# Fitting a minibinder to a nuclear transport factor 2 family protein

Let's begin with the surface our binder covers. It offers an exposed loop with a tryptophan and several other nonpolar side chains, a greasy patch where a helix meets strands, and another loop carrying aromatic rings. It belongs to a nuclear transport factor 2 family protein from Salinispora, and our sequence may be just one domain of that protein.

Here is the target: METLENADAENFAKLLREDVRVTMPPDPLWIVGRDVFVAVLVAQFDPASPAYFGTWRALPAHANGQPAIAGYVRRPGEAIYRPQVLNVFRIDEGMIAEITAFSPEVFASFNLPDSL

And here is the starting binder, 68 residues long: NILKEISKPISEKIKNKEELEEFKKEFKEKFGIDLEDFYEEMKEKAEKEGSLVFFWAVALMEYALKLE

Backbone model:
Amino acid sequence: METLENADAENFAKLLREDVRVTMPPDPLWIVGRDVFVAVLVAQFDPASPAYFGTWRALPAHANGQPAIAGYVRRPGEAIYRPQVLNVFRIDEGMIAEITAFSPEVFASFNLPDSL
Amino acid sequence: NILKEISKPISEKIKNKEELEEFKKEFKEKFGIDLEDFYEEMKEKAEKEGSLVFFWAVALMEYALKLE
């Protein structure tokens, strides 16, 4: 399992449809557009950004018959990676058209580890 | 919810500095605070609470505030 970095965000961007929609139910956050979401991810992975949360690791998953990525974060000063988000992808014609970011309480339902 | 009122316009509508300045004016009129001050508050809340939603909100506002 690899630590996620800014280069990973740019490679991931190649899979995104230009008008990708990103939601975080039940939170009311809504992001539209590949370029905007890539900017969010770049900031998330950049230690110099005020949006930096810590280092990230990911496990592949599946949810509702759709591919997914289970994201774990290690906060600065902590030793372990804790569950943070299950990103579920809707694929349309080979591109990611929608990302639904579920809160970490769903991890147990998918037999995902409590930590890394 | 104030996060909804920020995230959707920033991602869908605000493409340049001129649109950002119009949004700041509307935000100030609607919520009574400067967008920049709210951004600073969200940075503090993200650190204190540690929830991804706040960090993504910070990233969105950083994106918007850098528009030129």

The binder's first helix runs along the target from Pro28 to Val32. Its fourth helix lies across the patch around target Met24 and Val40 and reaches the loop from Ser49 to Phe53. Both chains have a Trp56, so I'll always say whose I mean.

Every structure and outcome here is computed, and none is measured. Each trial makes its changes to the binder and is compared with the running best.

## Trial 1

Once p.Leu3Ile and p.Lys4Tyr are introduced, the predicted interaction strengthens. Leu3 only grazes target Pro28, whereas isoleucine rests against both Pro28 and Leu29. Tyr4 keeps the lysine's contact with Pro28 and adds target Trp30, while binder Lys8 gains a backbone hydrogen bond to Trp30. An aromatic ring plausibly suits those flat neighbours, though we can't divide the credit. We carry both changes forward.

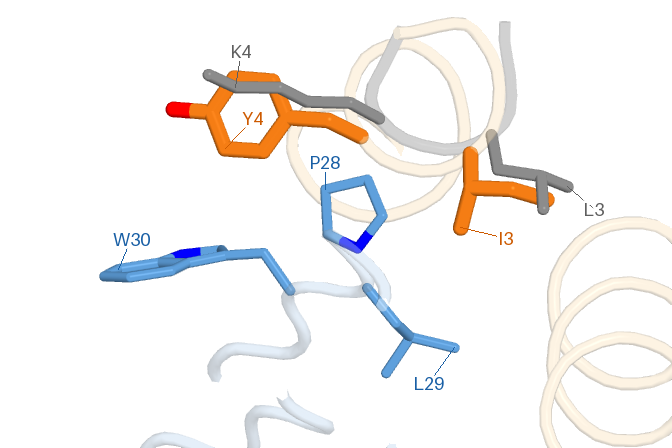
Here are p.Lys4Tyr and p.Leu3Ile by target Pro28, Leu29 and Trp30, with old side chains gray, new ones orange and target residues blue. Throughout, dashed lines are the polar contacts of just the one model drawn; the text counts only contacts that most of the models share.

## Trial 2

If p.Glu12Ile and p.Glu62Phe are introduced, the computed verdict for binding is severe impairment. In the running best, Glu12 hydrogen-bonds to target Trp30 and Glu62 to target Ser49. Neither nonpolar replacement can make such a side-chain bond, which may matter, but the variant can't be placed reliably, so its contacts are unknown.

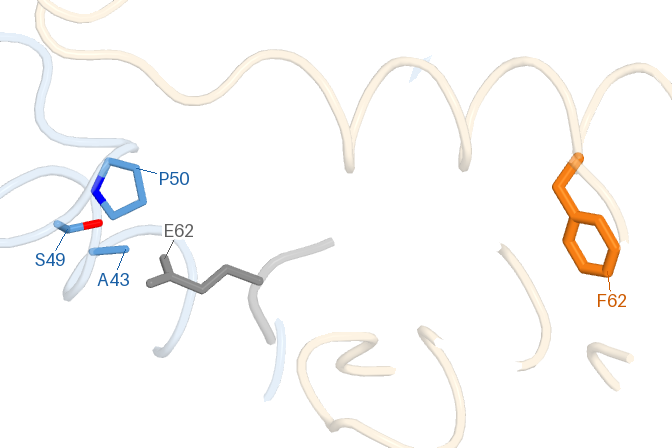
We see p.Glu62Phe, laid onto the earlier design's pose, with target Ala43, Ser49 and Pro50.

## Trial 3

Incorporating p.Ser11Ala, p.Glu12Asp and p.Ala59Gly is predicted to reduce affinity sharply. All three trim a side chain. Ala11 loses the serine's hydrogen bond to the backbone of target Val32, Asp12 no longer reaches target Trp30, and Gly59 merely skims target Val40, where alanine sat snugly. Glycine also tends to destabilize helices, so any of the three could contribute.

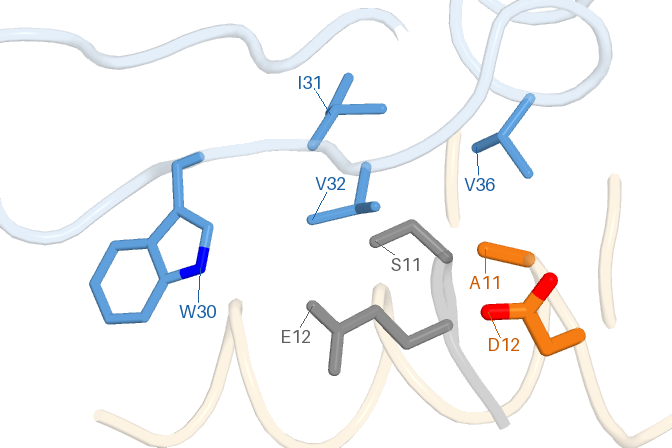
This view shows p.Ser11Ala and p.Glu12Asp with target Trp30, Ile31, Val32 and Val36.

## Trial 4

If p.Asn1Ser and p.Phe55Tyr are made, modelled binding is better. Ser1 meets target Pro28, just as asparagine does. Tyr55 stays against target Ala51 and Phe53 but lets go of Tyr52. Meanwhile, target Arg75 trades a salt bridge with binder Glu47 for a hydrogen bond to the backbone of binder Gly50. These contacts don't clearly explain the gain. Both changes join the running best.

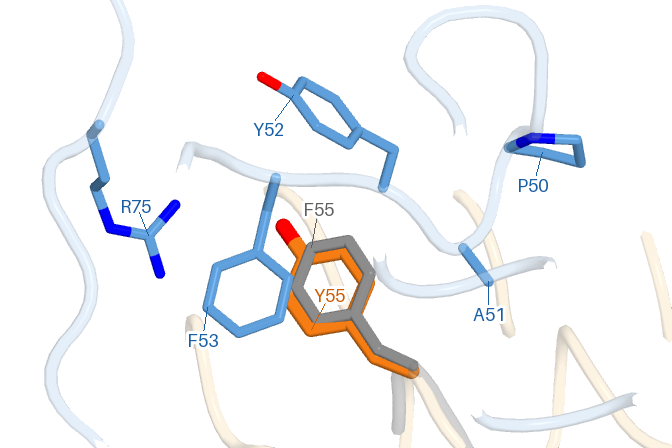
Here p.Phe55Tyr appears with target Pro50, Ala51, Tyr52, Phe53 and Arg75.

## Trial 5

Were the binder to take on p.Ser11Ile, p.Tyr55Met and p.Leu60Tyr, the expected result would be a large loss of binding. No dependable pose emerges, so we can only consider what is replaced: a hydroxyl bonded to target Val32, a ring against target Phe53, and a leucine between target Ile31 and Val40. Tyrosine might crowd that last spot.

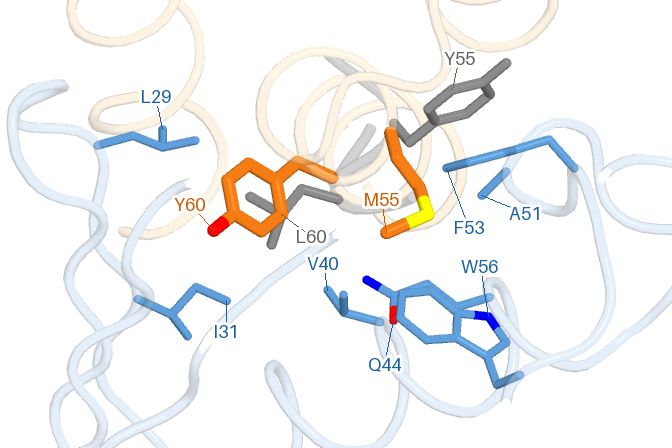
We see p.Tyr55Met and p.Leu60Tyr among target Leu29, Ile31, Val40, Gln44, Ala51, Phe53 and Trp56.

## Trial 6

Once p.Lys8Trp, p.Tyr55Met and p.Trp56Ala are introduced, the modelled interaction weakens greatly. The binder's Trp56 fills a pocket lined by target Val22, Met24, Leu29, Phe37, Val40 and Ala101, and hydrogen-bonds to Gln44. Alanine retains only Met24. Met55 exchanges target Ala51 for Gln84, and position 8 loses its backbone bond to target Trp30. The emptied pocket is a reasonable suspect, though it isn't tested alone.

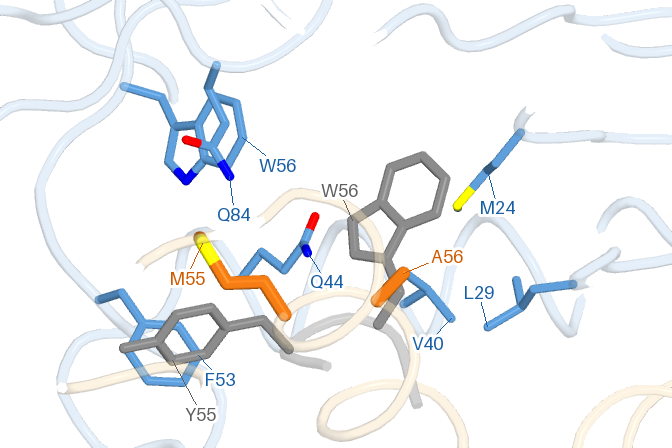
Here are p.Trp56Ala and p.Tyr55Met with target Met24, Leu29, Val40, Gln44, Phe53, Trp56 and Gln84.

## Trial 7

If p.Glu12Pro, p.Tyr55Glu and p.Ala57Leu are introduced, the predicted verdict is heavy impairment. The complex is too uncertain to read. Proline can't maintain Glu12's bond to target Trp30 and may distort the first helix. Glutamate would bring a charge beside target Ala51 and Phe53, and leucine adds bulk where alanine just brushes target Leu29.

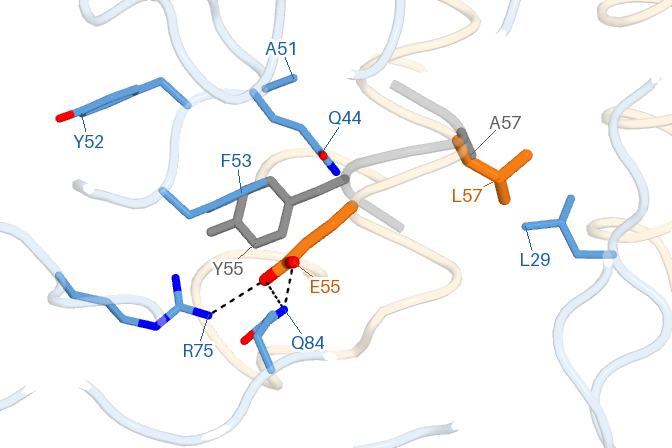
This view places p.Tyr55Glu and p.Ala57Leu with target Leu29, Gln44, Ala51, Tyr52, Phe53, Arg75 and Gln84.

## Trial 8

Incorporating p.Ser11Thr and p.Glu62Asn is expected to cut affinity substantially. Thr11 preserves the bond to target Val32's backbone and adds contact with Val36. The shorter Asn62 still touches target Pro50 but loses the bond to Ser49. Binder Lys43 also leaves Pro50, and Lys8 loses its backbone bond to target Trp30. Glutamate's reach may matter, although threonine could be disturbing the first helix.

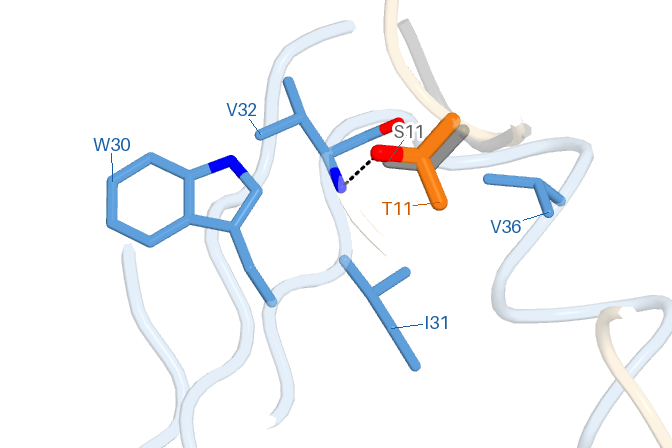
Here p.Ser11Thr sits with target Trp30, Ile31, Val32 and Val36.

## Trial 9

If p.Ser1Thr and p.Leu60Ile are made, predicted binding is poorer. Thr1 keeps its contact with target Pro28. Ile60 holds target Ile31 but loses Val40, and binder Glu12 loses its bond to target Trp30. Isoleucine is leucine's isomer, but it branches closer to the backbone, a shape that may span this gap less well.

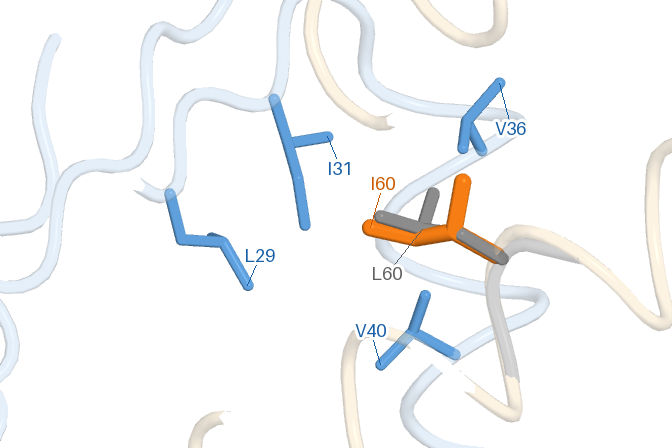
We see p.Leu60Ile with target Leu29, Ile31, Val36 and Val40.

## Trial 10

Were the binder to take on p.Glu47Lys and p.Trp56Ile, predicted binding would be essentially unchanged. Neither residue at position 47 engages the target consistently. Ile56 keeps target Met24, Leu29 and Val40, giving up the rest of the pocket and the Gln44 bond. Binder Tyr55 picks up target Tyr52 and Arg75, perhaps compensating. So the tryptophan appears replaceable here, but we keep the running best.

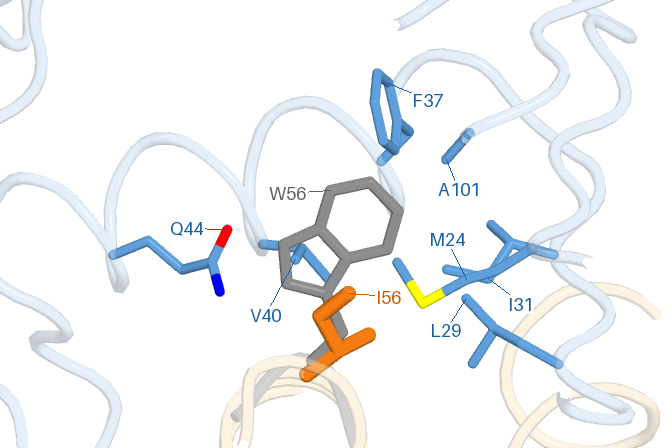
Here is p.Trp56Ile among target Met24, Leu29, Ile31, Phe37, Val40, Gln44 and Ala101.

## Trial 11

Once p.Trp56Met, p.Ala57Ile and p.Leu65Phe are introduced, the computed interaction persists much as before. Met56 retains only target Met24 and Leu29. Ile57 now leans on Leu29 as binder Val53 leaves it, and position 65 has no lasting contact either way. Isoleucine may offset some lost burial, but the contacts don't fully explain the tie. The running best stands.

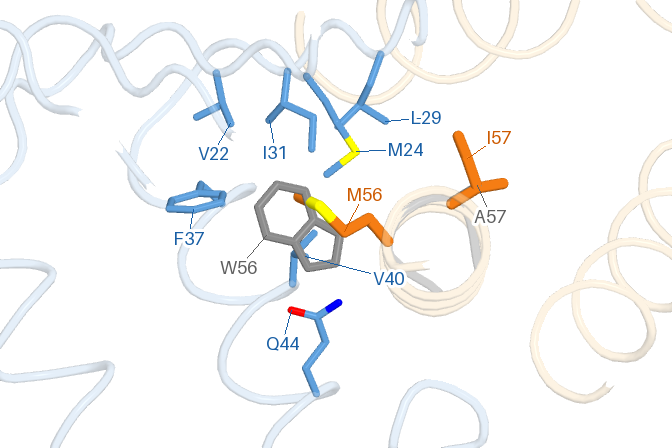
This view shows p.Trp56Met and p.Ala57Ile with target Val22, Met24, Leu29, Ile31, Phe37, Val40 and Gln44.

## Trial 12

If p.Ser7Asp, p.Lys8Arg and p.Leu52Tyr are introduced, the modelled verdict is marked impairment. Asp7 and Arg8 both preserve hydrogen bonds to target Trp30's backbone. Tyr52 stays with target Phe53 and Trp56 but trades leucine's Met24 and Val85 for Gln84 and Gln44, hydrogen-bonding to the latter. Binder Ser1 and Ile3 also leave target Pro28. The new bond may be poor compensation for lost nonpolar contact.

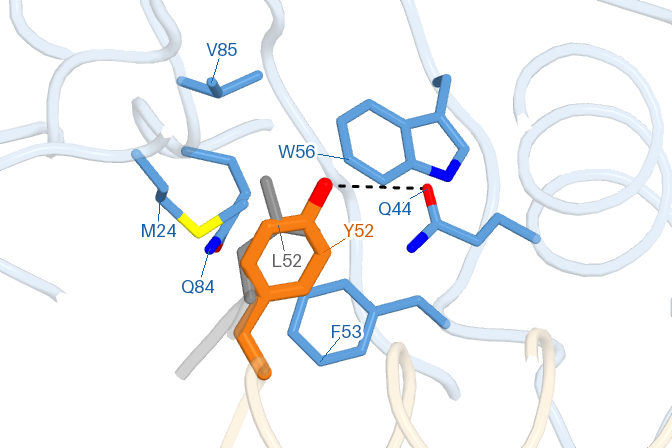
We see p.Leu52Tyr with target Met24, Gln44, Phe53, Trp56, Gln84 and Val85.

## Trial 13

Incorporating p.Lys8Ala, p.Leu52Phe and p.Val58Ile is predicted to lower affinity steeply. Ile58 keeps valine's partners, target Pro50 and Ala51, while Ala8 loses the backbone bond to target Trp30. Phe52 repeats the tyrosine's shift from target Met24 and Val85 toward the glutamines. That suggests a ring fits poorly here, though both trials also alter Lys8.

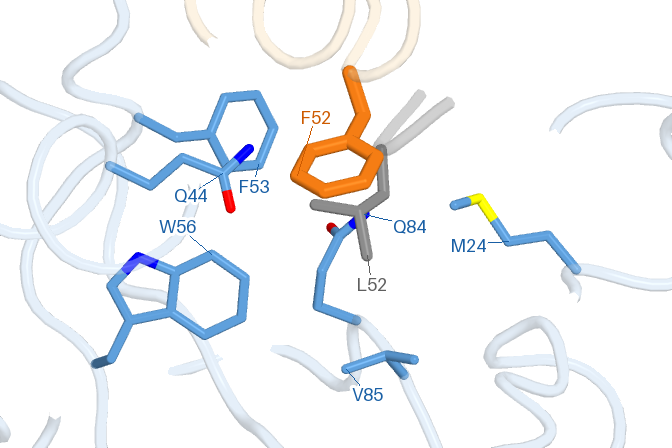
Here p.Leu52Phe appears with target Met24, Gln44, Phe53, Trp56, Gln84 and Val85.

## Trial 14

If p.Pro9Ala, p.Ser51Lys and p.Val53Ile are made, binding is likely to be better, according to the prediction. Position 9 stays off the target, and position 51 still only grazes target Gln84. Ile53 meets the same target residues as valine: Met24, Asp27 and Leu29. Binder Tyr4 gains a backbone bond to target Pro28, while Ile3 loses its contacts. Removing proline may steady the first helix, and isoleucine may fill its space more fully. We carry all three forward.

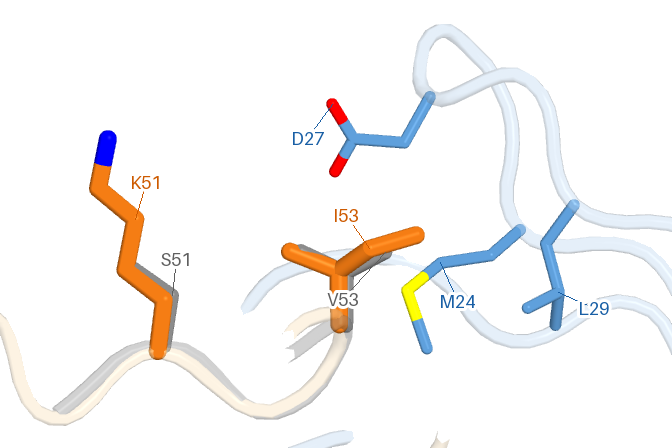
Here are p.Val53Ile and p.Ser51Lys with target Met24, Asp27 and Leu29.

## Trial 15

Were the binder to take on p.Lys8Tyr, p.Trp56Leu and p.Leu60Val, the computed result would be a major loss of binding. Tyr8 loses the backbone bond to target Trp30. Leu56 touches only target Met24, Leu29 and Gln44, and Val60 keeps Ile31 alone, so both let go of Val40. Since isoleucine and methionine are tolerated at 56, shrinking that residue probably isn't the whole story.

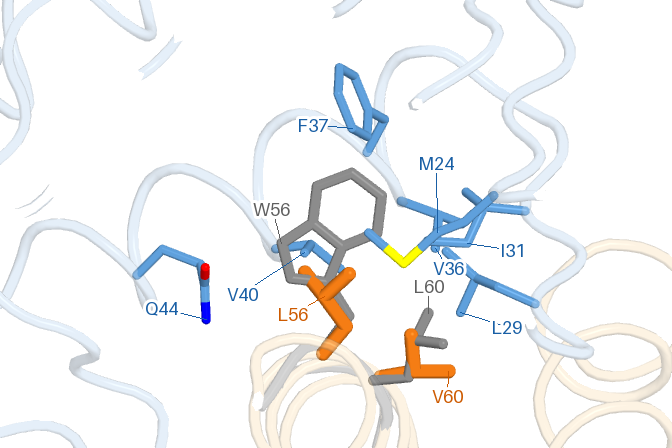
We see p.Trp56Leu and p.Leu60Val among target Met24, Leu29, Ile31, Val36, Phe37, Val40 and Gln44.

## Trial 16

Once p.Tyr4Phe, p.Ala59Leu and p.Glu62Ala are introduced, the predicted interaction weakens drastically. Phe4 reproduces the tyrosine's contacts. Leu59 reaches beyond target Val40 to Ala43, Gln44 and Ala51, while Ala62 loses the bond to target Ser49 and scarcely meets Pro50. Leucine's extra contacts could reflect crowding, and the missing bond is another plausible cause.

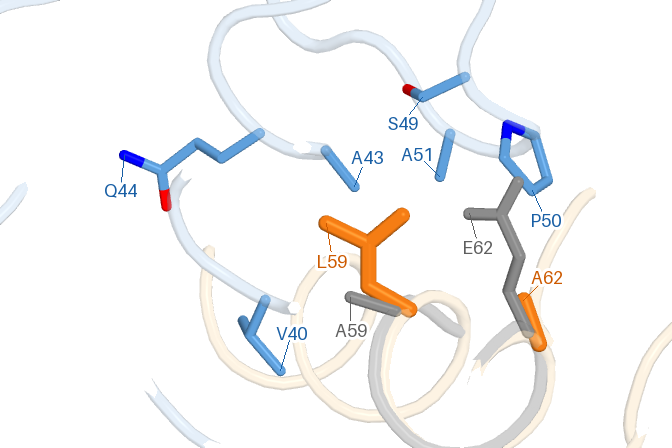
This view shows p.Ala59Leu and p.Glu62Ala with target Val40, Ala43, Gln44, Ser49, Pro50 and Ala51.

## Trial 17

If p.Ser1Glu, p.Ser7Lys and p.Tyr55Trp are introduced, the expected verdict for binding is deep impairment. We get no trustworthy placement to inspect. Charges replace the small serines beside target Pro28 and Trp30, and a larger ring replaces the tyrosine against target Ala51 and Phe53. Crowding is conceivable, but the cause remains open.

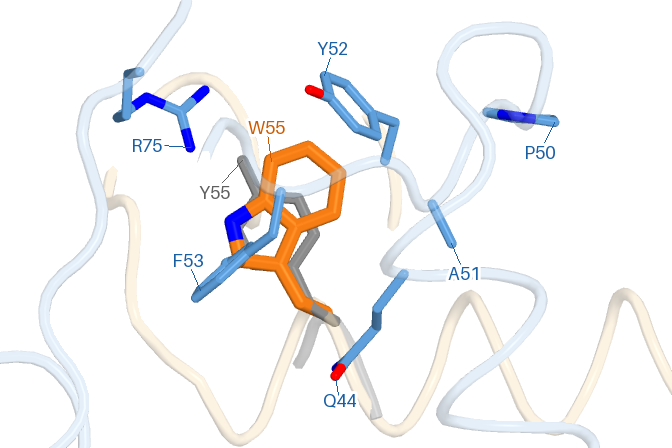
Here is p.Tyr55Trp with target Gln44, Pro50, Ala51, Tyr52, Phe53 and Arg75.

## The overall best design

The design from trial 14 comes out on top. It combines p.Asn1Ser, p.Leu3Ile, p.Lys4Tyr, p.Pro9Ala, p.Ser51Lys, p.Val53Ile and p.Phe55Tyr, has a confidently modelled interface, and is predicted to bind far better than the start.

Its sequence is: SIIYEISKAISEKIKNKEELEEFKKEFKEKFGIDLEDFYEEMKEKAEKEGKLIFYWAVALMEYALKLE

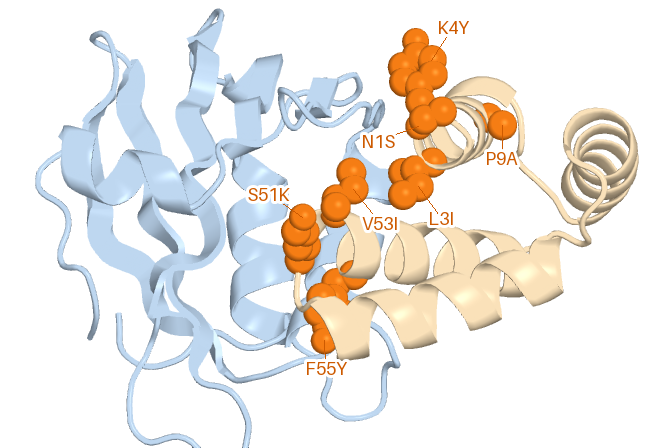
The whole final complex shows the target in pale blue, the binder in pale orange and side chains that differ from the start as orange spheres.

## What this target wants

Because the changes come in groups, these preferences are inferences. Along the binder's first helix, the predictions favor tyrosine at 4 against target Pro28 and Trp30, and an unbroken helix with alanine at 9. They favor keeping Ser7, Lys8, Ser11 and Glu12, which hydrogen-bond to target Trp30 and Val32.

On the fourth helix, they favor well-fitted nonpolar side chains: Leu52 reaching target Met24 and Val85, Ile53 beside target Leu29, and a small Ala59 with Leu60 over target Val40. Binder Tyr55 suits target Ala51 and Phe53. At binder position 56, tryptophan fills the pocket most completely, although designs with isoleucine or methionine do about as well. At the edge, Glu62 supplies the length and polarity to reach target Ser49.

The predictions advise caution with rings at binder position 52, early-branching or bulky residues at 60, resizing 59, and replacing Glu12 or Glu62. Overall, they favor modest refinements of shape that keep the hydrogen bonds to the target's loops in place.